User: The target is a phosphate-binding protein from Gemmatimonadaceae, possibly a single domain of it, and the binder is a nanobody, numbered sequentially along the chain shown.
Target sequence: MHIHSSLLVMARVALCLAVTGCTRAADAHVPAGAVITLAGSTSIQPFAERWAEEYAGGRIIVQSGGSTAGIKAAHDGTADIGMSSRALQPAETAGLVETVVARDGIAVIVHASNPVRALTYAQLRAIYGGTIRNWRQLGGPDAAITVITREDGSGTRDAFEQFVMGASHEITASALVTAYSGGLRKMVSQDPNAIGYVTFSQLNPQVHALAIDGVTPTEPSIASGAYRLQRPFVFLTRGAPQGAAQQFIAYVLSDAGQRIARAEGLAPVTIQ
Starting nanobody: EVQLVESGGGLVQAGGSLRLSCVASGIDSWVNFQAWYRQPPGNERDWVATIESDTIDYADSVKGRFTVSRDNAKNTLYLQMNSLEPEDTATYYCWDVDRDIWGQGTLVTVSS

Here is the predicted structure of the unmutated complex.
Amino acid sequence: MHIHSSLLVMARVALCLAVTGCTRAADAHVPAGAVITLAGSTSIQPFAERWAEEYAGGRIIVQSGGSTAGIKAAHDGTADIGMSSRALQPAETAGLVETVVARDGIAVIVHASNPVRALTYAQLRAIYGGTIRNWRQLGGPDAAITVITREDGSGTRDAFEQFVMGASHEITASALVTAYSGGLRKMVSQDPNAIGYVTFSQLNPQVHALAIDGVTPTEPSIASGAYRLQRPFVFLTRGAPQGAAQQFIAYVLSDAGQRIARAEGLAPVTIQ
Amino acid sequence: EVQLVESGGGLVQAGGSLRLSCVASGIDSWVNFQAWYRQPPGNERDWVATIESDTIDYADSVKGRFTVSRDNAKNTLYLQMNSLEPEDTATYYCWDVDRDIWGQGTLVTVSS
């Protein structure tokens, strides 16, 4: 194993240097620039962690906080790469470069035991707006609907609102709010009467994804565009990516990085 | 364009009856998912009844007193309201759930 290998290190060692003697090896330095920090979307976080785990070019620290926090962290330089699971607003774009790293669908979920399996967009909007408040109005059990949404600054919430609620409807004030995508899925999995939404790739058997307007969210229906509730996953940097950030983003966009996206159920991006 | 127009509201004494109509225009066949809602003065709109296909369901507060029916040939949804109580005072709306279209409402006032 490492015997055919190199280590004369020195391991000590040090670097530079070079010569006939054993020195402070010459000092093999751990590059200080090998550590980069990602911050933002809780929907991107598990994929960023998977990319970080497989990445050989350095240490990647992944922090969450939601897409709006990720955009701010990129602006402020408190993260090397911001993560957003929504498109940026024009006021957010100054000084940032956006790199789309994948596309994903937003699944609308209910508890696995809920007999309601499909909604129209109008029914979904009415549920989230508070006009439909009991599952019996939709052919389900006589039970109040527990509406669950994400916090302000969530890219998943912003995308959901844009596609489902539009400009003229707001999510009901009686909705329960949770701060991250995994928490929303967990709340739905524990409440037979709950409805929520999460990125499609984060579904598990404890929840059921609804068909919307007759289209079930699946890898093919998301890839073809038949399932309309979709959004980009975006990495953000201050100016063009440089150094360790550039190397990591290039890895994510490489065949290897995009195979990870595909294996996790995301739609890969086309490299220009 | 599809429009819904309610009619049949008015002033009635407690214990009385009214029949509301909701006529859909601009559509060949109006048979899908429809509902009656009401909005008491100063309050949110409340569910009264839903009809989907031939299945009808009622809010508990009106069950047994109100009856929904539909005339598909006339694109008309009806609400027969019997044994009216002062608490039934509201503006009544019909709703095409799948098109997300509301009528403008008809006022029902139940006096004691």
């Amino acid at each position: 194993m490492h015997i055919h290998s190199s280590l004369l290190v020195m391991a000590r060692v040090a670097l530079c240097l070079a010569v006939t003697g054993c020195t402070r090896a010459a000092d093999a330095h751990v590059p200080a620039g090998a550590v980069i920090t990602l911050a933002g979307s809780t929907s991107i976080q598990p994929f960023a962690e998977r990319w970080a785990e497989e990445y050989a070019g350095g240490r990647i620290i992944v922090q969450s906080g939601g897409s709006t926090a990720g955009i701010k962290a990129a602006h402020d330089g408190t993260a090397d790469i911001g993560m957003s699971s929504r498109a940026l607003q024009p006021a957010e774009t100054a000084g940032l470069v956006e790199t789309v790293v994948a596309r994903d669908g937003i699944a609308v979920i209910v508890h696995a035991s809920n007999p309601v399996r499909a909604l129209t967009y109008a029914q979904l909007r009415a549920i989230y707006g508070g006009t439909i408040r009991n599952w019996r109005q939709l052919g389900g059990p006589d039970a109040a609907i527990t509406v669950i949404t994400r916090e302000d600054g969530s890219g998943t919430r912003d995308a959901f609102e844009q596609f489902v609620m539009g400009a003229s409807h707001e999510i009901t004030a009686s909705a329960l709010v949770t701060a991250y995508s995994g928490g929303l899925r967990k709340m739905v999995s524990q409440d037979p009467n709950a409805i929520g939404y999460v990125t499609f790739s984060q579904l598990n058997p404890q929840v059921h994804a609804l068909a919307i307007d007759g289209v079930t969210p699946t890898e093919p229906s998301i890839a073809s565009g038949a399932y309309r509730l979709q959004r980009p996953f975006v990495f953000l940097t201050r100016g063009a990516p440089q150094g360790a950030a550039q190397q990591f983003i290039a890895y994510v966009l490489s065949d290897a990085g995009q195979r990870i996206a595909r294996a996790e159920g995301l739609a890969p991006v086309t490299i220009q | 364009e599809v429009q819904l127009v309610e009619s049949g509201g008015g002033l009635v004494q407690a214990g009385g009856s009214l029949r509301l109509s909701c006529v859909a225009s601009g559509i060949d066949s109006w048979v899908n998912f429809q509902a009656w809602y009401r909005q008491p003065p100063g309050n949110e709109r409340d569910w009264v009844a839903t009809i989907e296909s031939d299945t009808i369901d009622y809010a508990d507060s009106v069950k047994g007193r109100f009856t929904v029916s539909r005339d598909n040939a006339k694109n008309t949804l009806y609400l027969q309201m019997n044994s009216l109580e002062p608490e039934d005072t509201a503006t009544y709306y019909c709703w095409d759930v799948d098109r997300d279209i509301w009528g403008q409402g008809t006022l029902v006032t139940v006096s004691s």
All the structures and rankings discussed here are computed predictions, not measurements. Take D98E first. How does it compare with the starting sequence?

Reply: D98E is predicted to improve binding, so it becomes the parent sequence. Position 98 is in CDR3, where D98 hydrogen-bonds to the target's Q123, on a helix. In the model, E98 keeps that bond, adds one to T120 in the neighbouring loop, and rests against T120 as well. Glutamate carries the same charge as aspartate on a longer side chain, which probably explains the extra reach. The gain comes even though the binder's D57, in CDR2, loses its modelled salt bridge with the target's R136.

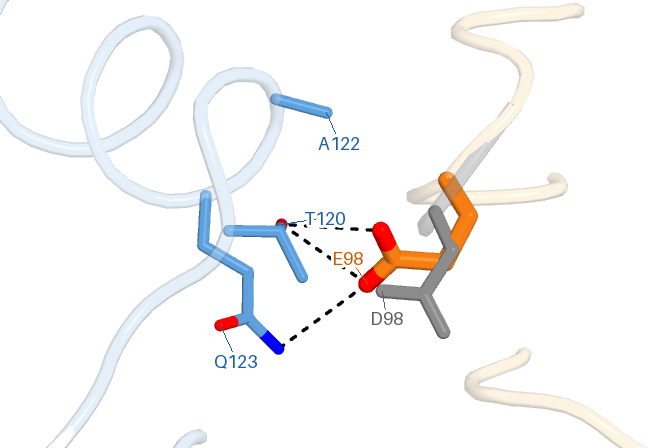
D98E in close-up, with the old side chain in gray, the new one in orange and the target's T120, A122 and Q123 in blue. Throughout, dashed lines are the polar contacts of just the one model drawn; the text follows the consensus of the predictions, so the two can differ.

User: Next, D57N and V97A together. What do they do?

Reply: The pair ranks higher than the parent sequence, and both substitutions are carried forward. In CDR2, D57 has only a slight contact with the target's R136, while N57 lightly touches R136, Q137, L138 and G139. In CDR3, V97 grazes A122 and Q123, whereas the backbone of A97 hydrogen-bonds to R125. Elsewhere, the binder's E52 gains a hydrogen bond to Q123, and D100 now sits against H169. E98 exchanges its T120 contacts for a backbone hydrogen bond to R125, and Y58 loses its backbone bond to R136. One plausible reading is that the smaller A97 lets CDR3 settle closer to R125, but the two changes arrive together, so neither can be given the credit.

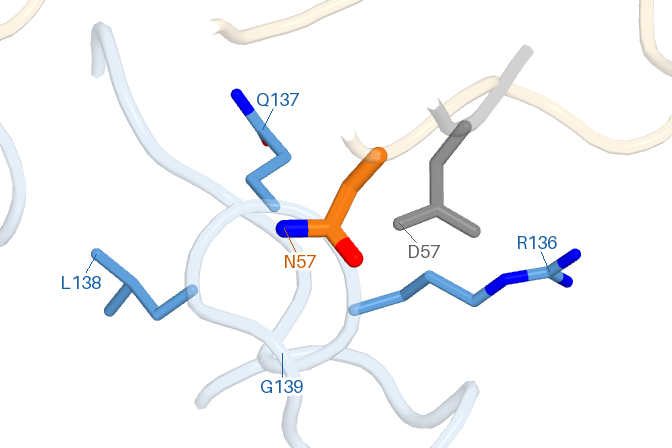
D57N in close-up, with the target's R136, Q137, L138 and G139.

User: What about R99K with D100T, both in CDR3?

Reply: Predicted affinity falls sharply, and the parent sequence stays as it is. R99 makes only a marginal contact with the target's R125, and K99 makes no steady one. D100 both hydrogen-bonds to H169 and lies against it; T100 keeps the touch but hydrogen-bonds to R125 instead. The model also loses the contact between the binder's W47 and R136, along with A97's backbone bond to R125. Threonine has no negative charge to offer the positively charged R125 nearby, which may contribute, though the pair can't be separated here.

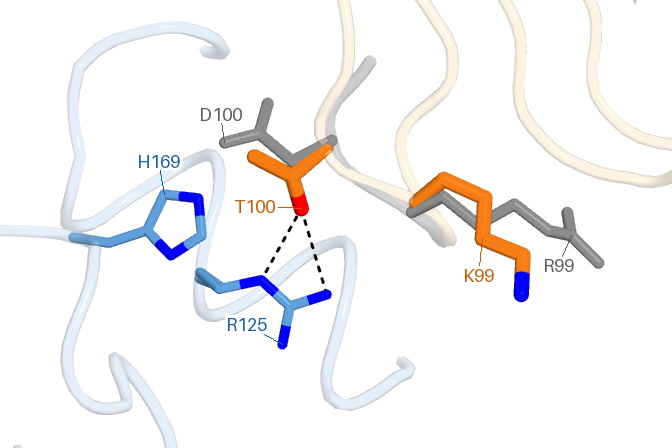
R99K and D100T in close-up, with the target's R125 and H169.

User: And Y58R combined with D100Y?

Reply: This variant also ranks far lower than the parent sequence, so neither substitution is kept. At position 58, in CDR2, tyrosine and arginine alike make just a faint contact with R136. At position 100, the hydrogen bond to H169 disappears; Y100 lies against A126 and H169 and hydrogen-bonds to T131. So the tyrosine finds partners, yet the modelled interaction is much weaker. R58 places a positive charge near the positive R136, and Y100 removes a negative one near R125. Either could hurt, and the pair doesn't show which matters more.

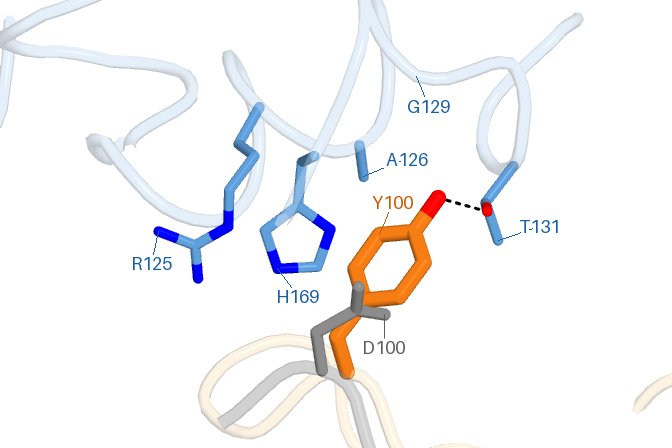
D100Y in close-up, with the target's R125, A126, G129, T131 and H169.

User: How does V31D with I56T fare?

Reply: It is predicted to improve binding, and both substitutions join the parent sequence. V31 is in CDR1 and I56 in CDR2, and neither has a steady contact with the target before or after the change. Both replacements are more polar, which generally suits side chains exposed to water, but the contacts don't explain the gain, nor do they show which substitution is responsible.

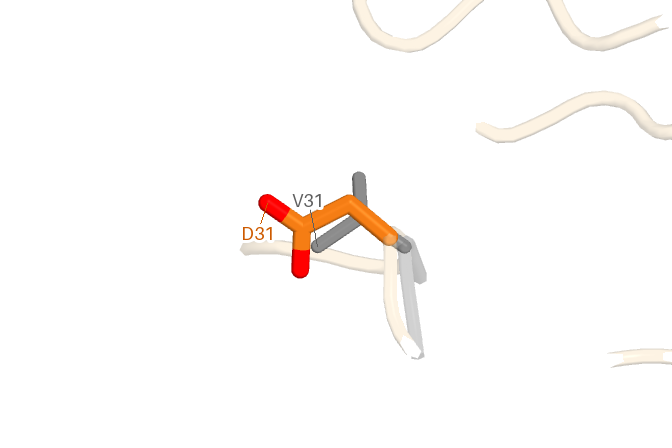
V31D in close-up, where no target residue is close enough to be drawn.

User: Now N57D, which puts the original aspartate back at position 57. What happens?

Reply: The modelled interaction gets weaker, so N57 stays. That is notable because D57 forms a salt bridge with the target's R136, while N57 has only light contacts with R136, Q137, L138 and G139. An opposite charge facing arginine looks attractive on paper, but here it doesn't pay. Perhaps the neutral asparagine suits this mixed patch better by touching more of it. Since this is a single substitution, it does isolate a preference for asparagine over aspartate in this parent sequence.

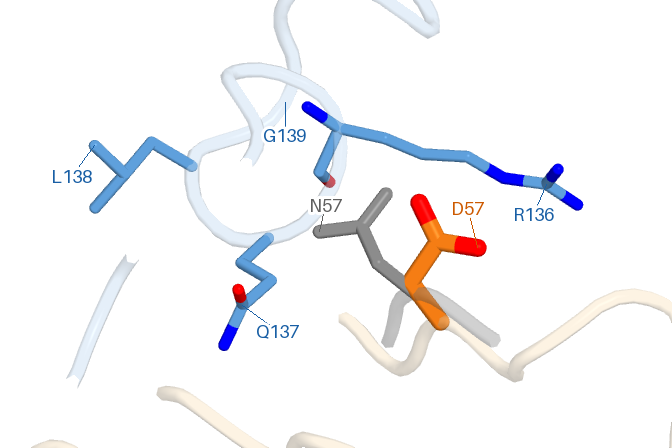
N57D in close-up, with the target's R136, Q137, L138 and G139.

User: What does W30G do in CDR1?

Reply: W30G ranks higher and is carried forward. W30 has no steady contact with the target, and neither does G30, so no interface contact is given up at this position. Removing a large, exposed hydrophobic side chain that does no work in the interface may be harmless or even helpful, but the contacts can't account for the improvement.

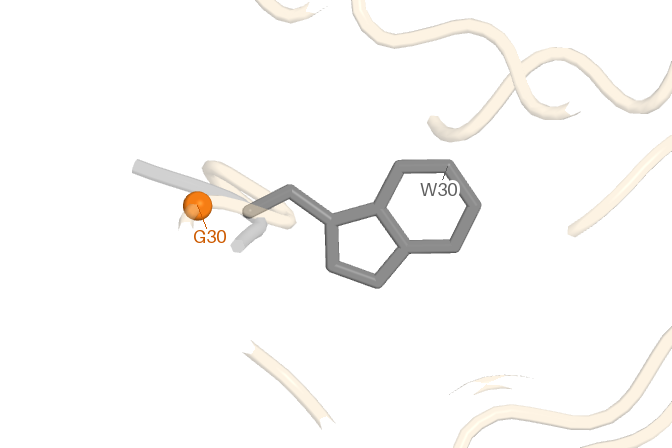
W30G in close-up, where no target residue is close enough to be drawn.

User: Does Y58D, a single substitution in CDR2, change anything?

Reply: Predicted affinity stays about the same, and the parent sequence keeps Y58. Tyrosine touches the target's R136 only faintly, and so does D58. Despite its opposite charge, the aspartate forms no salt bridge in the model. With so little contact on either side of the change, a flat result is unsurprising.

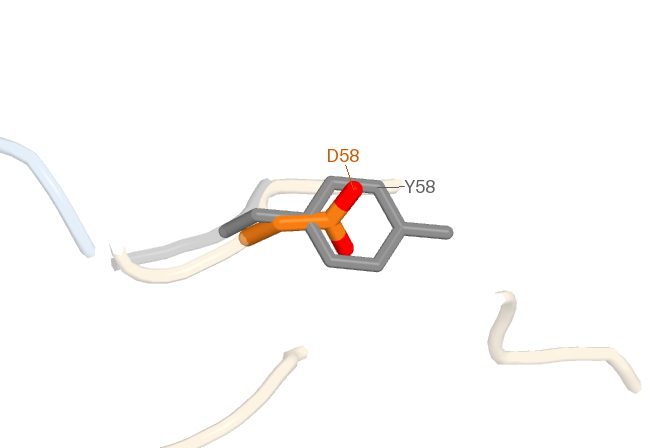
Y58D in close-up, where no target residue is close enough to be drawn.

User: Turning to position 33 in CDR1, what is the effect of F33R?

Reply: F33R is predicted to impair binding severely, and F33 stays. The phenylalanine nestles against three target residues: Q123 and L138 on helices, and I132 in a loop. With R33, the prediction no longer places the nanobody reliably on the target, so there are no dependable new contacts to describe. A charged side chain is likely a poor substitute for an aromatic one beside I132 and L138, which are both hydrophobic.

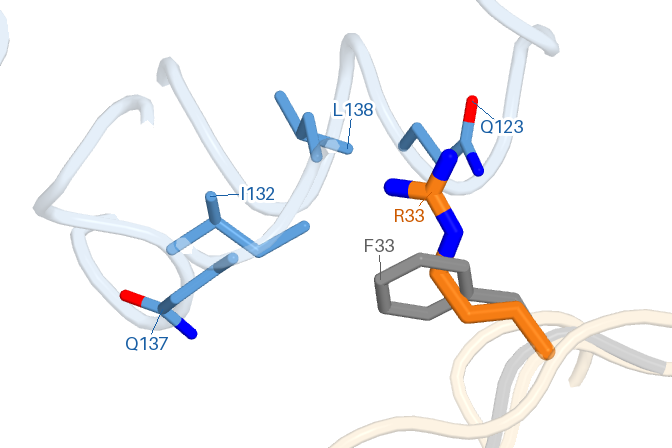
F33R laid onto the parent sequence's pose, with the target's Q123, I132, Q137 and L138.

User: And F33G, which carries no charge?

Reply: It also ranks far lower, so the parent sequence is unchanged. Glycine has no side chain to fill the space F33 occupies against Q123, I132 and L138, and again the model gives no trustworthy placement. Losing that hydrophobic surface is the probable cause, which means that avoiding a charge is not enough at this position.

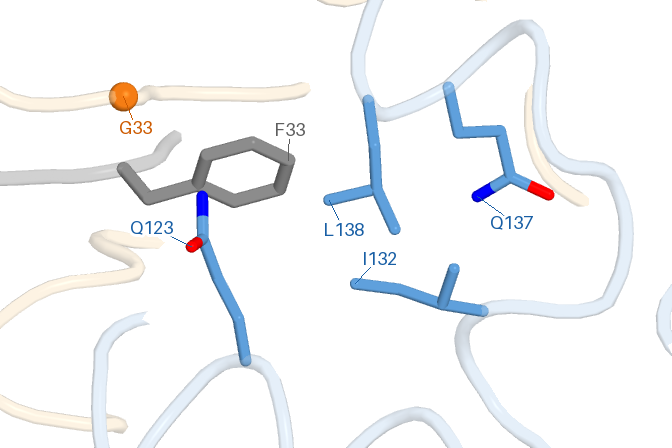
F33G in close-up, with the target's Q123, I132, Q137 and L138.

User: Isoleucine is hydrophobic. How does F33I compare?

Reply: Predicted affinity still drops by a large margin, and F33 is retained. I33 keeps its contact with the target's Q123 but loses those with I132 and L138. Isoleucine is smaller than phenylalanine and not aromatic, so it probably covers too little of this surface. Hydrophobic character alone doesn't rescue the position.

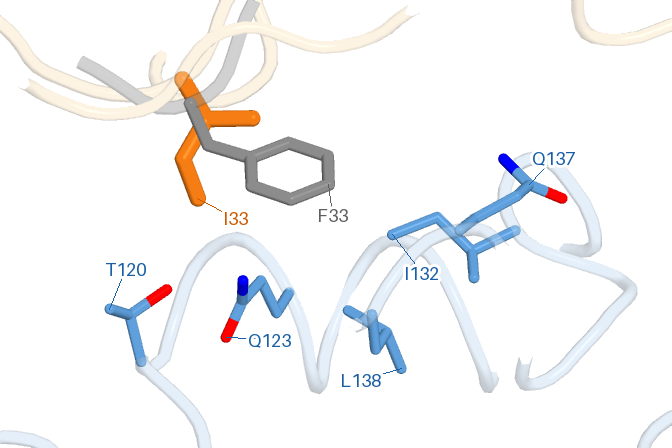
F33I in close-up, with the target's T120, Q123, I132, Q137 and L138.

User: What about Q34N together with E52F?

Reply: The modelled interaction becomes much weaker, and neither substitution is kept. Position 34, in CDR1, has no steady target contact with either residue. At position 52, in CDR2, E52 hydrogen-bonds to the target's Q123, while F52 sits against T120 instead. Phenylalanine's side chain can't form an ordinary hydrogen bond, so the loss of a polar partner for Q123 is a reasonable suspect. Q34N could still contribute, because the two are tried only together.

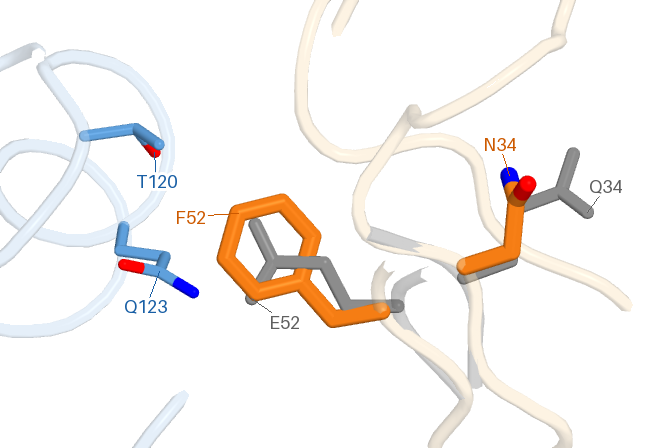
Q34N and E52F in close-up, with the target's T120 and Q123.

User: Back to position 100: what does D100E do by itself?

Reply: It ranks about level with the parent sequence, so D100 remains. E100 keeps the hydrogen bond to the target's H169 and the contact with it, and adds a salt bridge to R125. In exchange, the backbone hydrogen bonds from A97 and E98 to R125 disappear, although E98 now touches A122. The new salt bridge may simply be offset by those losses. Both acidic residues are tolerated here in the predictions.

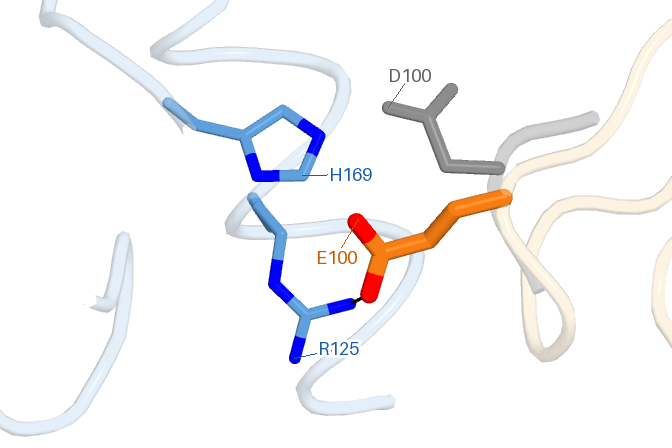
D100E in close-up, with the target's R125 and H169.

User: And F33W, which swaps one aromatic residue for a larger one?

Reply: F33W is predicted to impair binding badly, and F33 stays once more. Tryptophan is both aromatic and hydrophobic, yet the model can't settle on a dependable position for the nanobody, so the contacts with Q123, I132 and L138 can't be counted on. The added bulk is the likeliest problem, which would make size as important as chemical character at this position.

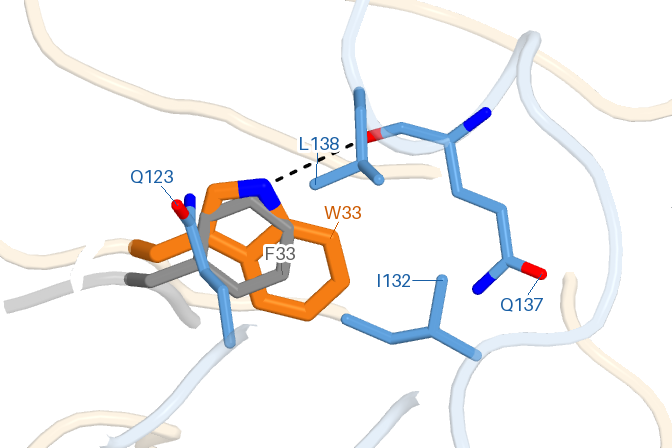
F33W in close-up, with the target's Q123, I132, Q137 and L138.

User: What happens with W95D in CDR3?

Reply: Predicted affinity falls steeply, and W95 is kept. The tryptophan spreads across the target's A126, on a helix, and T131 and I132, in the adjoining loop. With D95, the nanobody again has no reliable placement. A small, charged side chain can't supply the broad hydrophobic surface of tryptophan, which probably matters most beside A126 and I132.

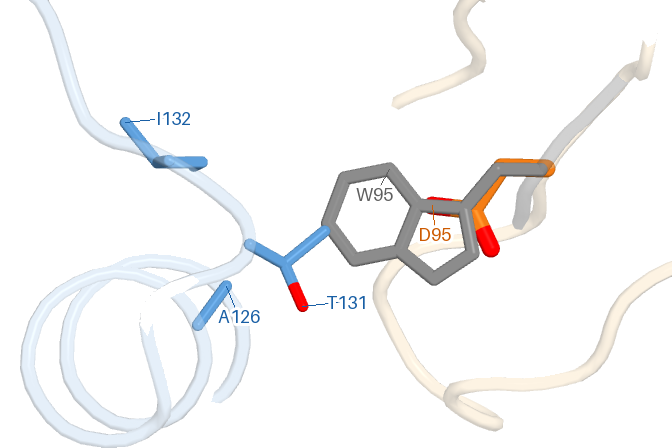
W95D laid onto the parent sequence's pose, with the target's A126, T131 and I132.

User: So which sequence is the overall best, and how does it compare with the start?

Reply: It is the parent sequence as it now stands, carrying W30G, V31D, I56T, D57N, V97A and D98E. It ranks far higher than the starting nanobody, and its predicted interface is held with moderate confidence.
Best sequence: EVQLVESGGGLVQAGGSLRLSCVASGIDSGDNFQAWYRQPPGNERDWVATIESDTTNYADSVKGRFTVSRDNAKNTLYLQMNSLEPEDTATYYCWDAERDIWGQGTLVTVSS

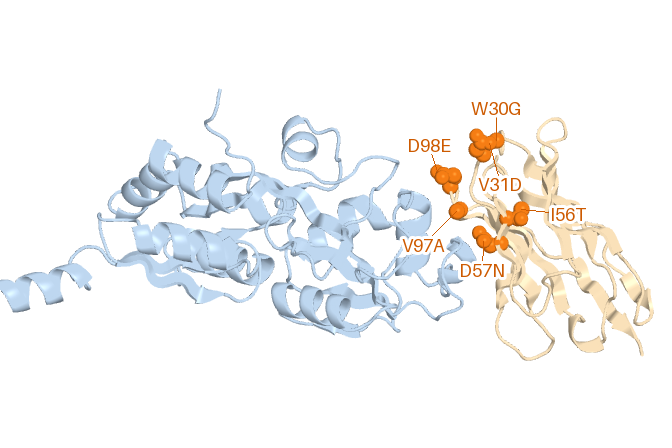
The whole final complex, with the target in pale blue, the nanobody in pale orange and the side chains that differ from the start as orange spheres.

User: What does this target want from a binder, then?

Reply: The predictions favor a hydrophobic, aromatic core with polar and acidic groups around it. F33 covers Q123, I132 and L138, and none of arginine, glycine, isoleucine or tryptophan replaces it, so both its size and its character seem to count. W95 covers A126, T131 and I132; aspartate fails there, and no other replacement is tried.

Around that core, position 98 favors glutamate over aspartate near Q123 and R125. Position 100 accepts either acid beside R125 and H169, while threonine and tyrosine appear only in pairs that rank far lower. E52 offers Q123 a hydrogen bond and is best kept, though its replacement is tested only alongside Q34N. Alanine at 97 goes with a backbone bond to R125, but its own share of the gain is unknown.

Near R136, asparagine is preferred to aspartate at position 57, so a salt bridge shouldn't be assumed to help. Position 58 tolerates tyrosine or aspartate; arginine there is suspect but never tested alone. In the framework, Y37, W47, D60 and W102 also contact the target in the model, and none of them is varied, so keeping them is the cautious choice.

Away from the contacts, glycine at 30 is favored over tryptophan, and D31 with T56 is favored as a pair, for reasons the interface doesn't reveal. Above all, avoid putting a charge in place of F33 or W95, and avoid shrinking or enlarging the side chain at 33.